Antibody replacements against an archaeal HPr protein

The site on this archaeal HPr family phosphocarrier protein posed a mixed chemical problem. Its helices and loops set exposed hydrophobic side chains among amides, hydroxyls and charges of both signs, and burying such a surface strips water from polar and nonpolar groups alike.

Target sequence: MERTVTIVPEAGLHARPASKFVQTANEYDAEVTIEKIDGDGGPVNAASMLSVTSLNAAHGDEVRLAAEGDDAEAALDALEEILSTPEAGDDGDDGNDGDGE

Starting antibody Fv: VH: QVQLQQSGPRLVRPSQTLSLTCAISGDSISSSVYLWSWIRQSPSRGLEWLGRTNAFNPEYNDYAVSVKSRITVNPDTSRNQFTLQLNSVTPEDTALYYCARDIESPNSKYGLRIDYWGQGTLVTVSS VL: QSALTQPASVSGSPGQSITISCTGTSSVFGKKNSINWYQQHPDKAPKVLLYEYSKRPSGVSSRFSGSKSGNTASLTISGLQAEDQADYHCSSSRMFRPDVFGGGTKLTVL

Predicted structure:
């Protein structure tokens, strides 16, 4: 089971976003891999902090997630959400709220 | 080579805060691949893992349920060390305290192991 | 009660093989858990003996071997020697989860 996701967090898969991604991958039994689209080095273990940070995936990069296991779909849903969600403090809606909704 | 050197008081009064420091030499606490733990040992409970920190994301620290309400583990990257604070101690917190480095293997499927331990600090909680 | 159970003590004579068990629930024997073994001599810190059930770090004798069957991990020491007299601890570790230690096993070499 596979997903292609564009990385939204400004830090890419480094620091807090990477730790949250790896932590979430470890909450599931599914074995999940991640690789950069058009990148070298092949897929790496999504549950490994060493592997994920070494991927050097940046904001705006596309990645392929692949999962195997009974909870693979749930794992991919959760990981896609992390990669597609801006970091904390990017609630992003201050301008709209300021328009008097 | 990597060494973990502990320091801190050996006698703490009940209701006070136990504070220990683990200084790292031969390695950097800022490595993205290591995690840093505190473990204690007592005759009644054996080895008991207390908590773990990552220098990048201390807000995601893991703590043992038994102490979660009272414990803080903090990295200090500028001094290449990490600390244990355990609040509101009782005599049941009397133990030999260790700091430790957790490592994953590059080809490991998952999980961690402790590859370096501090020398141990016997802390007595007594009036 | 610890989530990992070890016998309190085992004994053997020099040259014998002995086995120490570590039994737990499926939650501590999960696919992403590492079952580790630590050796601890008196008045010393533990040191890792085995990890991921059976892998030996550099410098650990091949007399130490490990296995898994269901929710039981086993440490086997072949060719028992006097210096093997120590405490042996199993643990289960998973990244971003609390570690769990067994109660420990005292090995006496007779």
């Amino acid at each position: 089971m596979e997903r292609t996701v564009t990385i939204v967090p400004e830090a890419g898969l480094h620091a807090r976003p990477a730790s949250k991604f790896v932590q979430t991958a470890n909450e599931y039994d599914a074995e999940v891999t991640i690789e950069k689209i058009d990148g070298d080095g092949g897929p790496v273990n999504a549950a490994s902090m060493l592997s994920v940070t070494s991927l050097n995936a940046a904001h705006g990069d596309e990645v392929r997630l692949a999962a195997e296991g009974d909870d693979a779909e749930a794992a991919l849903d959760a990981l896609e959400e992390i990669l597609s969600t801006p970091e904390a403090g990017d609630d992003g809606d201050d301008g709209n709220d300021g328009d008097g909704e | 080579q990597v060494q973990l050197q502990q320091s801190g008081p050996r006698l703490v009064r009940p209701s006070q805060t136990l504070s220990l420091t683990c200084a790292i030499s031969g390695d950097s606490i800022s490595s993205s691949v290591y995690l840093w733990s505190w473990i204690r040992q007592s005759p009644s409970r054996g080895l008991e893992w207390l908590g773990r920190t990552n220098a990048f994301n201390p807000e995601y620290n893991d703590y043992a349920v038994s102490v979660k309400s009272r414990i803080t583990v903090n990295p200090d990257t500028s001094r290449n060390q990490f600390t244990l604070q355990l609040n509101s101690v009782t005599p049941e917190d009397t133990a030999l305290y260790y700091c430790a480095r957790d490592i994953e293997s590059p080809n490991s499927k998952y999980g961690l192991r402790i590859d370096y331990w501090g020398q141990g600090t016997l802390v007595t909680v007594s009036s | 009660q610890s989530a990992l159970t070890q016998p309190a003590s085992v004994s053997g004579s020099p040259g014998q093989s002995i086995t120490i068990s570590c039994t737990g629930t499926s939650s501590v024997f999960g696919k992403k858990n590492s079952i580790n073994w630590y050796q601890q001599h008196p008045d010393k810190a533990p040191k890792v003996l085995l990890y991921e059930y059976s892998k030996r770090p550099s410098g650990v004798s091949s007399r130490f071997s490990g296995s898994k069957s269901g929710n039981t991990a086993s440490l086997t020491i072949s060719g028992l020697q006097a210096e093997d007299q120590a405490d042996y601890h199993c643990s289960s570790s998973r990244m971003f989860r609390p570690d769990v230690f067994g109660g420990g096993t005292k090995l006496t070499v007779l």

All structures and effects came from computational prediction of the interface, with nothing measured. Numbering is sequential along each chain. Antibody residues are marked heavy or light, and unmarked residues belong to the target. Each candidate was compared with its parent, the best design up to that point.

Candidate 1, heavy N57D/S108G/K109G with light M95L, was predicted to improve binding. In CDR-H2, heavy N57 had hydrogen bonded to target S19, whereas the aspartate formed a salt bridge with R16. Both CDR-H3 glycines hydrogen bonded to N45 through their backbones, as the lysine had. In CDR-L3, light L95 traded the methionine's packing on N26 for glancing contacts. The charge pair plausibly helped, although no replacement was tested alone. This design became the parent.

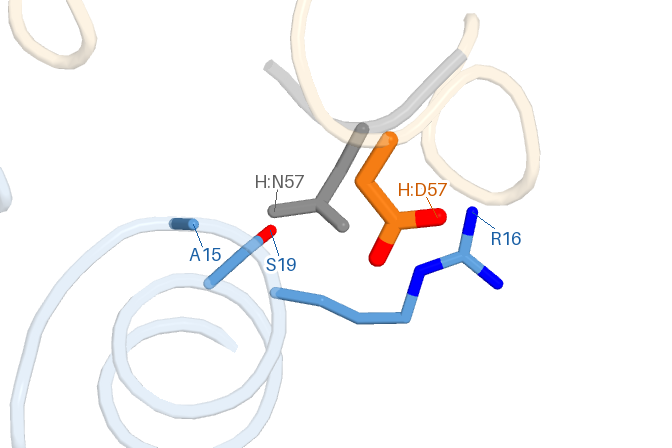
Heavy N57D near target A15, R16 and S19, with the old side chain gray, the new one orange and target residues blue. Only one of the repeated predictions is pictured each time, with dashes for its possible hydrogen bonds; some don't hold up in repeat predictions, and the text doesn't count them.

Candidate 2 carried heavy S32G/D102E/G109K and light P57A, and was predicted to impair binding. The restored heavy K109 only grazed N45, without the glycine's backbone hydrogen bond, and heavy G32 lost faint contacts with M49 and T53. The other replaced positions had no stable target contact. Elsewhere, light K32 lost its bond to A30 while heavy Y110 gained one to N45, leaving the cause unclear.

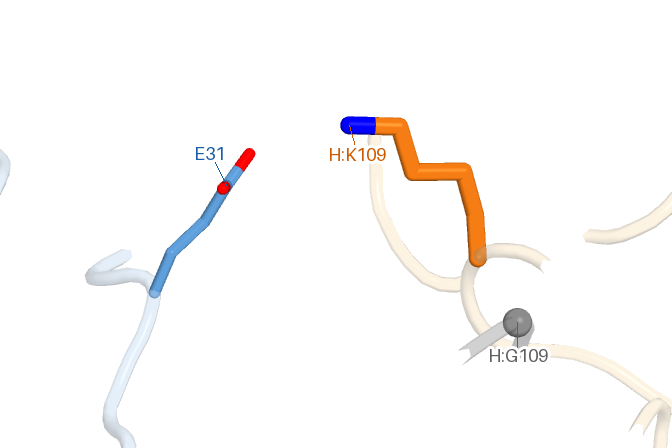
Heavy G109K beside target E31.

Candidate 3 combined heavy Y110F with light K31N/K32Y/F96H and was predicted to diminish binding sharply. In the parent, heavy Y110 had hydrogen bonded to E31, the CDR-L1 lysines had bonded to the target backbone at A25, Y28, D29 and A30, and light F96 had rested against V22, Q23 and N26. The variant could not be placed reliably, so disruption of these contacts was only an inference.

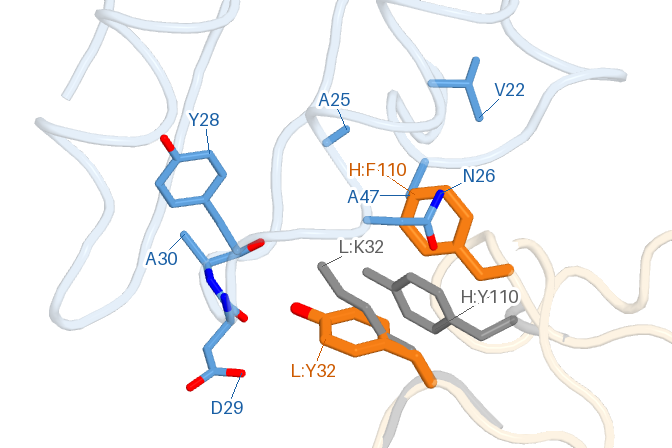
Light K32Y and heavy Y110F laid onto the parent's pose, near target A25, N26, Y28, A30 and A47.

In candidate 4, heavy L35G/D102E was predicted to boost binding greatly. Neither position, in CDR-H1 and CDR-H3 respectively, had a lasting target contact before or after. Packing changed elsewhere: heavy Y34 gained M49, heavy E59 gained R16 and light K32 gained N26, while heavy V33, heavy Y60 and heavy Y110 left L50, K20 and N45. This suggested an indirect effect on loop shape. Heavy D102E had also appeared in candidate 2, but among other changes, so the credit could not be divided. Both replacements passed into the new parent.

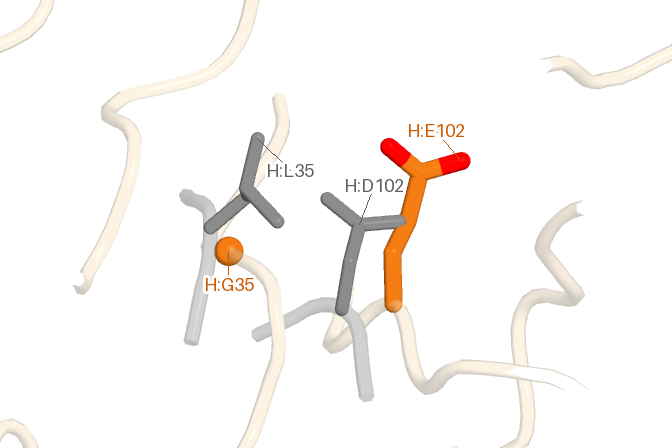
Heavy L35G/D102E, with no target residue close enough to draw.

Heavy D57E/E104D with light K31N/R94N, candidate 5, was predicted to impair binding severely. The parent had salt bridges from heavy D57 to R16 and from light K31 to E31. Heavy E104 had hydrogen bonded to S48 and the backbone of M49 and L50, and light R94 to the backbone of N26. Without a dependable pose for the variant, the damage could not be traced.

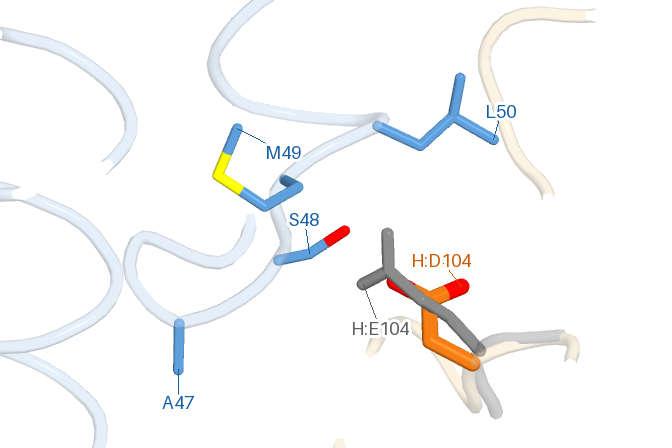
Heavy E104D laid onto the parent's pose, near target A47, S48, M49 and L50.

Candidate 6 paired heavy E104D with light R97S and was predicted to diminish binding greatly. The shorter acid kept the hydrogen bonds to S48, M49 and L50, and heavy P106 gained contacts with L50 and S51. Light S97, however, lost the arginine's salt bridge to E27. That was the more visible explanation, though a cost from shortening heavy E104 remained possible.

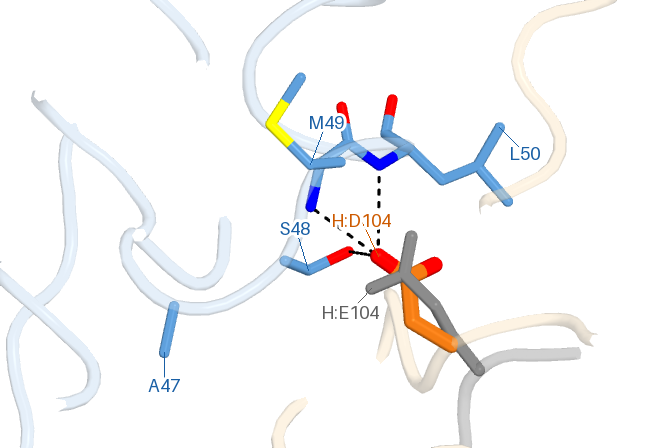
Heavy E104D beside target A47, S48, M49 and L50.

For candidate 7, heavy N54L/G109K/R113Y and light R97L were predicted to impair binding strongly. Heavy K109 kept the backbone bond to N45 and added a salt bridge to E31, while light L97 gave up the bridge to E27. Heavy Y34 and light F96 also left M49. The new charge pair apparently did not offset the losses, and heavy positions 54 and 113, without stable target contacts, may have acted indirectly.

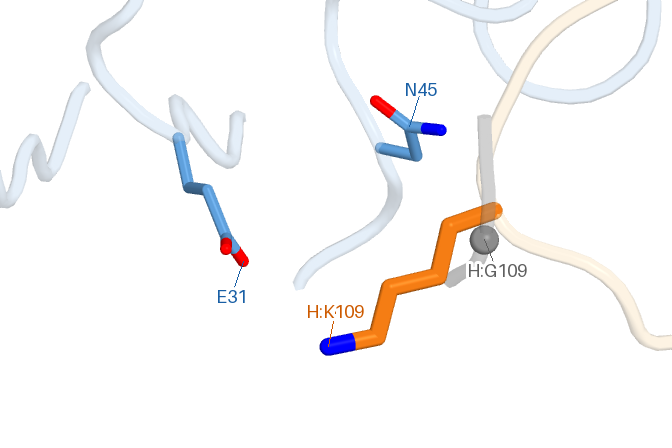
Heavy G109K beside target E31 and N45.

Candidate 8, heavy Y60H with light F96S, was predicted to diminish binding. The parent's aromatic rings had together covered S19, V22, Q23 and M49. In a shifted pose, the histidine retained only Q23, while the serine bonded to the Q23 backbone and lay against N26 and E27. Smaller, polar side chains seemed a poor substitute for broad packing along this helix.

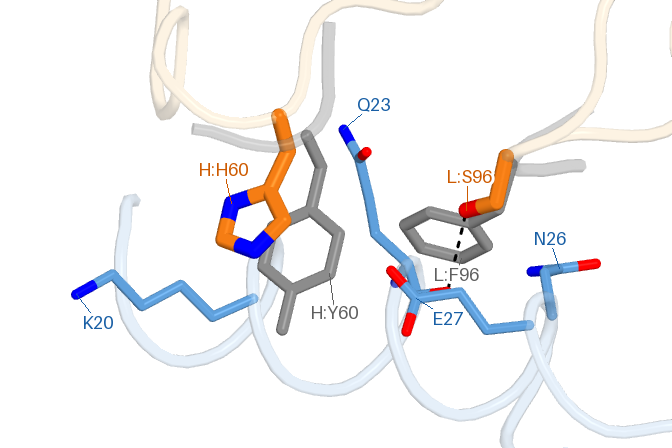
Light F96S and heavy Y60H near target K20, Q23, N26 and E27, with the parent laid onto the new pose.

Candidate 9 introduced heavy Y34I/D57S/G108S and light L95M, which were predicted to impair binding greatly. Heavy I34 lost the tyrosine's packing on M49, and neutral heavy S57 merely brushed S19 instead of pairing with R16. The other replaced positions stayed in faint contact, making the lost ring and charge the likelier causes.

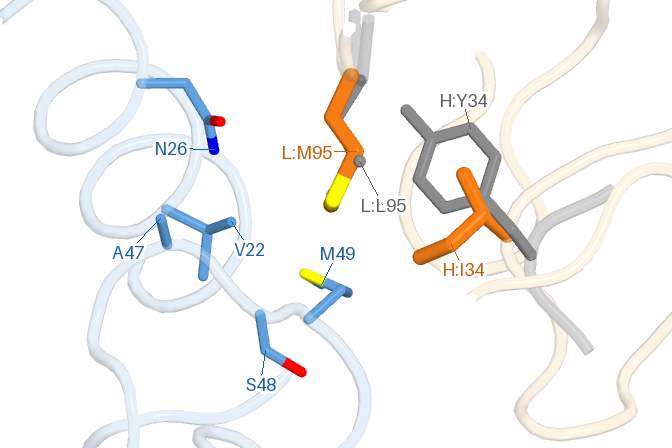
Light L95M and heavy Y34I near target V22, N26, A47, S48 and M49.

Heavy Y60L and light L95H made up candidate 10, predicted to diminish binding steeply. The leucine kept Q23 but lost S19. The histidine settled against N26, abandoning the loose contacts of light L95 with hydrophobic V22, A47 and M49, and heavy Y34 also left M49. Either replacement could have spoiled the fit.

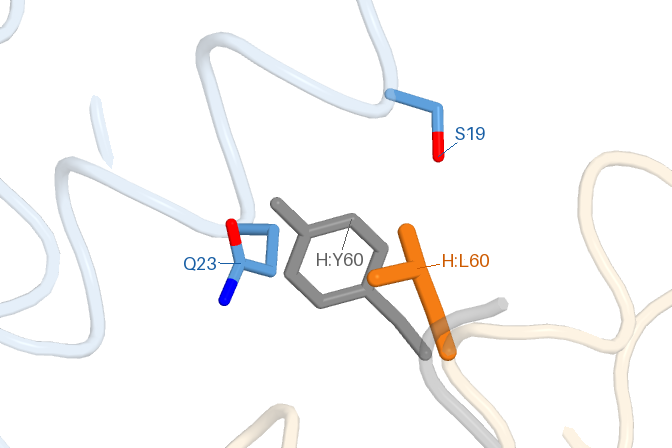
Heavy Y60L near target S19 and Q23, with the parent laid onto the new pose.

In candidate 11, heavy G109E with light K32V was predicted to impair binding severely. The lysine had donated hydrogen bonds to the backbone of A25, Y28 and A30, where a helix ends and carbonyls tend to be exposed. Valine has no side-chain donor and only grazed N26. Heavy E109 lost the backbone bond to N45 and may also have been repelled by target E31.

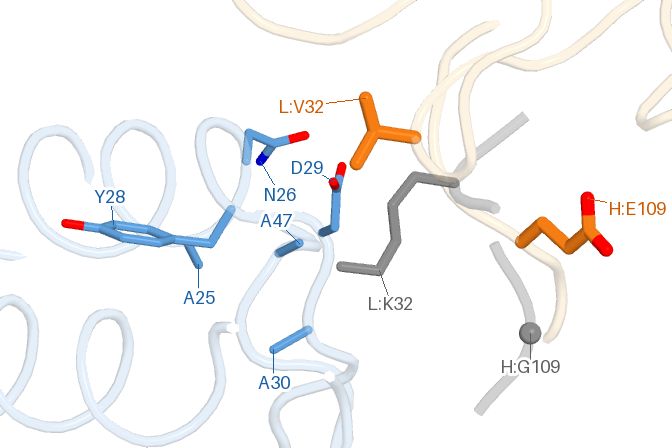
Light K32V and heavy G109E near target A25, N26, Y28, A30 and A47.

Candidate 12, light L95I/F96Y, was predicted to diminish binding greatly. The isoleucine packed on N26 in place of the leucine's diffuse contacts. The tyrosine held V22 and Q23 but lost S19 and M49, and heavy Y60 also left S19. Such conservative changes suggested little room here for altered branching, an added hydroxyl, or the two together.

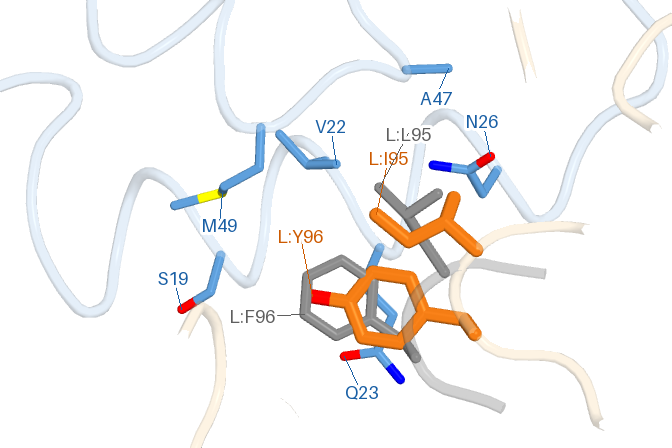
Light L95I/F96Y near target S19, V22, Q23, N26, A47 and M49.

Candidate 13 restored starting residues through heavy G109K and light L95M, and was predicted to impair binding strongly. The backbone bond to N45 moved from heavy position 109 to heavy G108. Light M95 packed on M49 while heavy Y34 lost it, perhaps through competition for space. These modest exchanges did not explain the size of the drop.

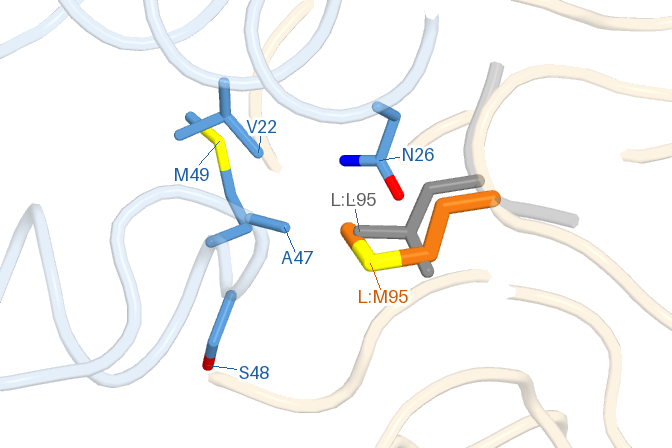
Light L95M near target V22, N26, A47, S48 and M49.

Heavy V33F/D57G/E59V with light L95M, candidate 14, was predicted to diminish binding sharply. Heavy F33 gained packing on L50, and light M95 remained in faint contact. Replacing both CDR-H2 acids, however, removed their hold on R16, which probably outweighed the added hydrophobic contact.

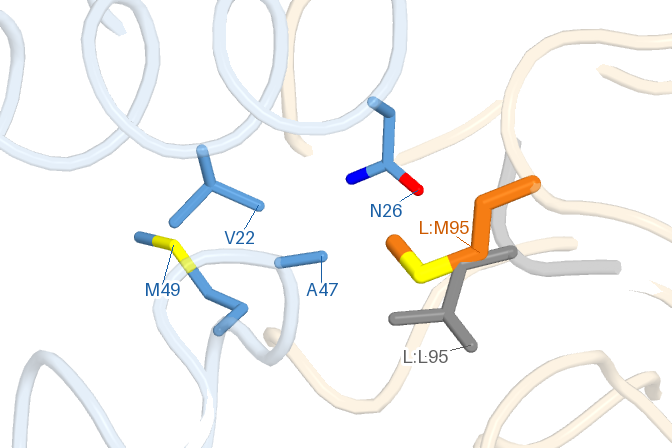
Light L95M near target V22, N26, A47 and M49.

Candidate 15 carried heavy Y34K/G109N/Y110F and light R97E, and was predicted to impair binding greatly. Heavy F110 kept A47 and added N45, but heavy K34 lost M49 and heavy N109 lost the backbone bond to N45. The charge reversal at light position 97 removed the salt bridge to E27. Any of these losses could have contributed.

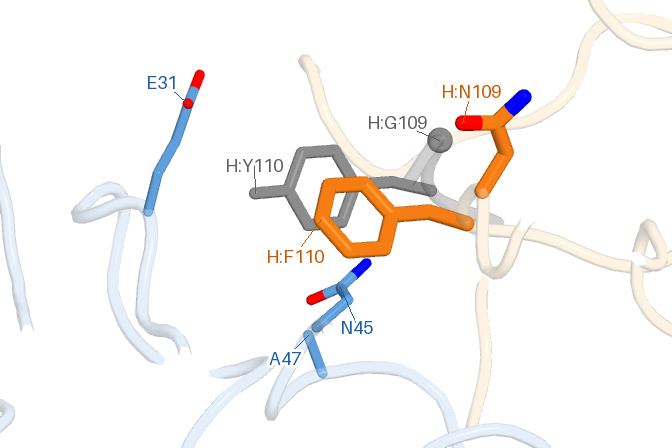
Heavy G109N/Y110F near target E31, N45 and A47.

The best design overall was candidate 4, carrying heavy L35G/N57D/D102E/S108G/K109G and light M95L. Together these were predicted to improve binding greatly over the start, with a confidently modelled interface.

Final sequence: VH: QVQLQQSGPRLVRPSQTLSLTCAISGDSISSSVYGWSWIRQSPSRGLEWLGRTNAFDPEYNDYAVSVKSRITVNPDTSRNQFTLQLNSVTPEDTALYYCAREIESPNGGYGLRIDYWGQGTLVTVSS VL: QSALTQPASVSGSPGQSITISCTGTSSVFGKKNSINWYQQHPDKAPKVLLYEYSKRPSGVSSRFSGSKSGNTASLTISGLQAEDQADYHCSSSRLFRPDVFGGGTKLTVL

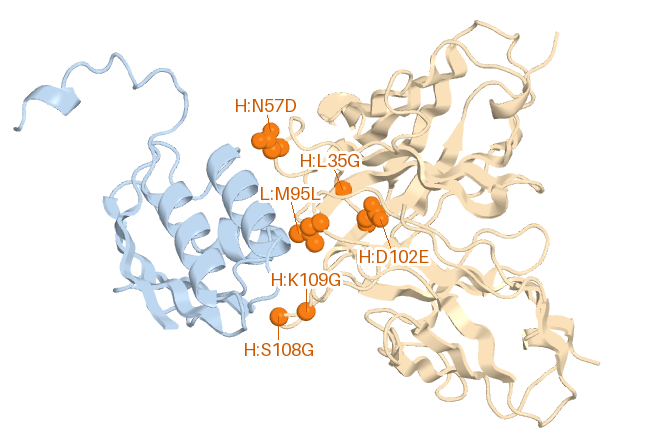
The final complex, with the target pale blue, the antibody pale orange and side chains that differ from the start as orange spheres.

The predictions favored aromatic packing surrounded by matched charges. Light F96 and heavy Y60 covered the helix around target S19 and Q23, heavy Y34 and heavy F56 joined light F96 on M49, and heavy Y110 covered A47. Acidic heavy D57 and heavy E59 met R16, while basic light R97 and light K31 met E27 and E31. The target backbone took hydrogen bonds from light K32 and light R94 and donated them to heavy E104. Glycine at heavy 109 and leucine at light 95 were preferred, as was the heavy G35/E102 pair away from direct contact.

Because replacements always came in groups, these preferences remained inferences. The predictions argued against removing the partners of R16 or E27, altering the rings on the helix and M49, or replacing light K32, even when new contacts appeared elsewhere.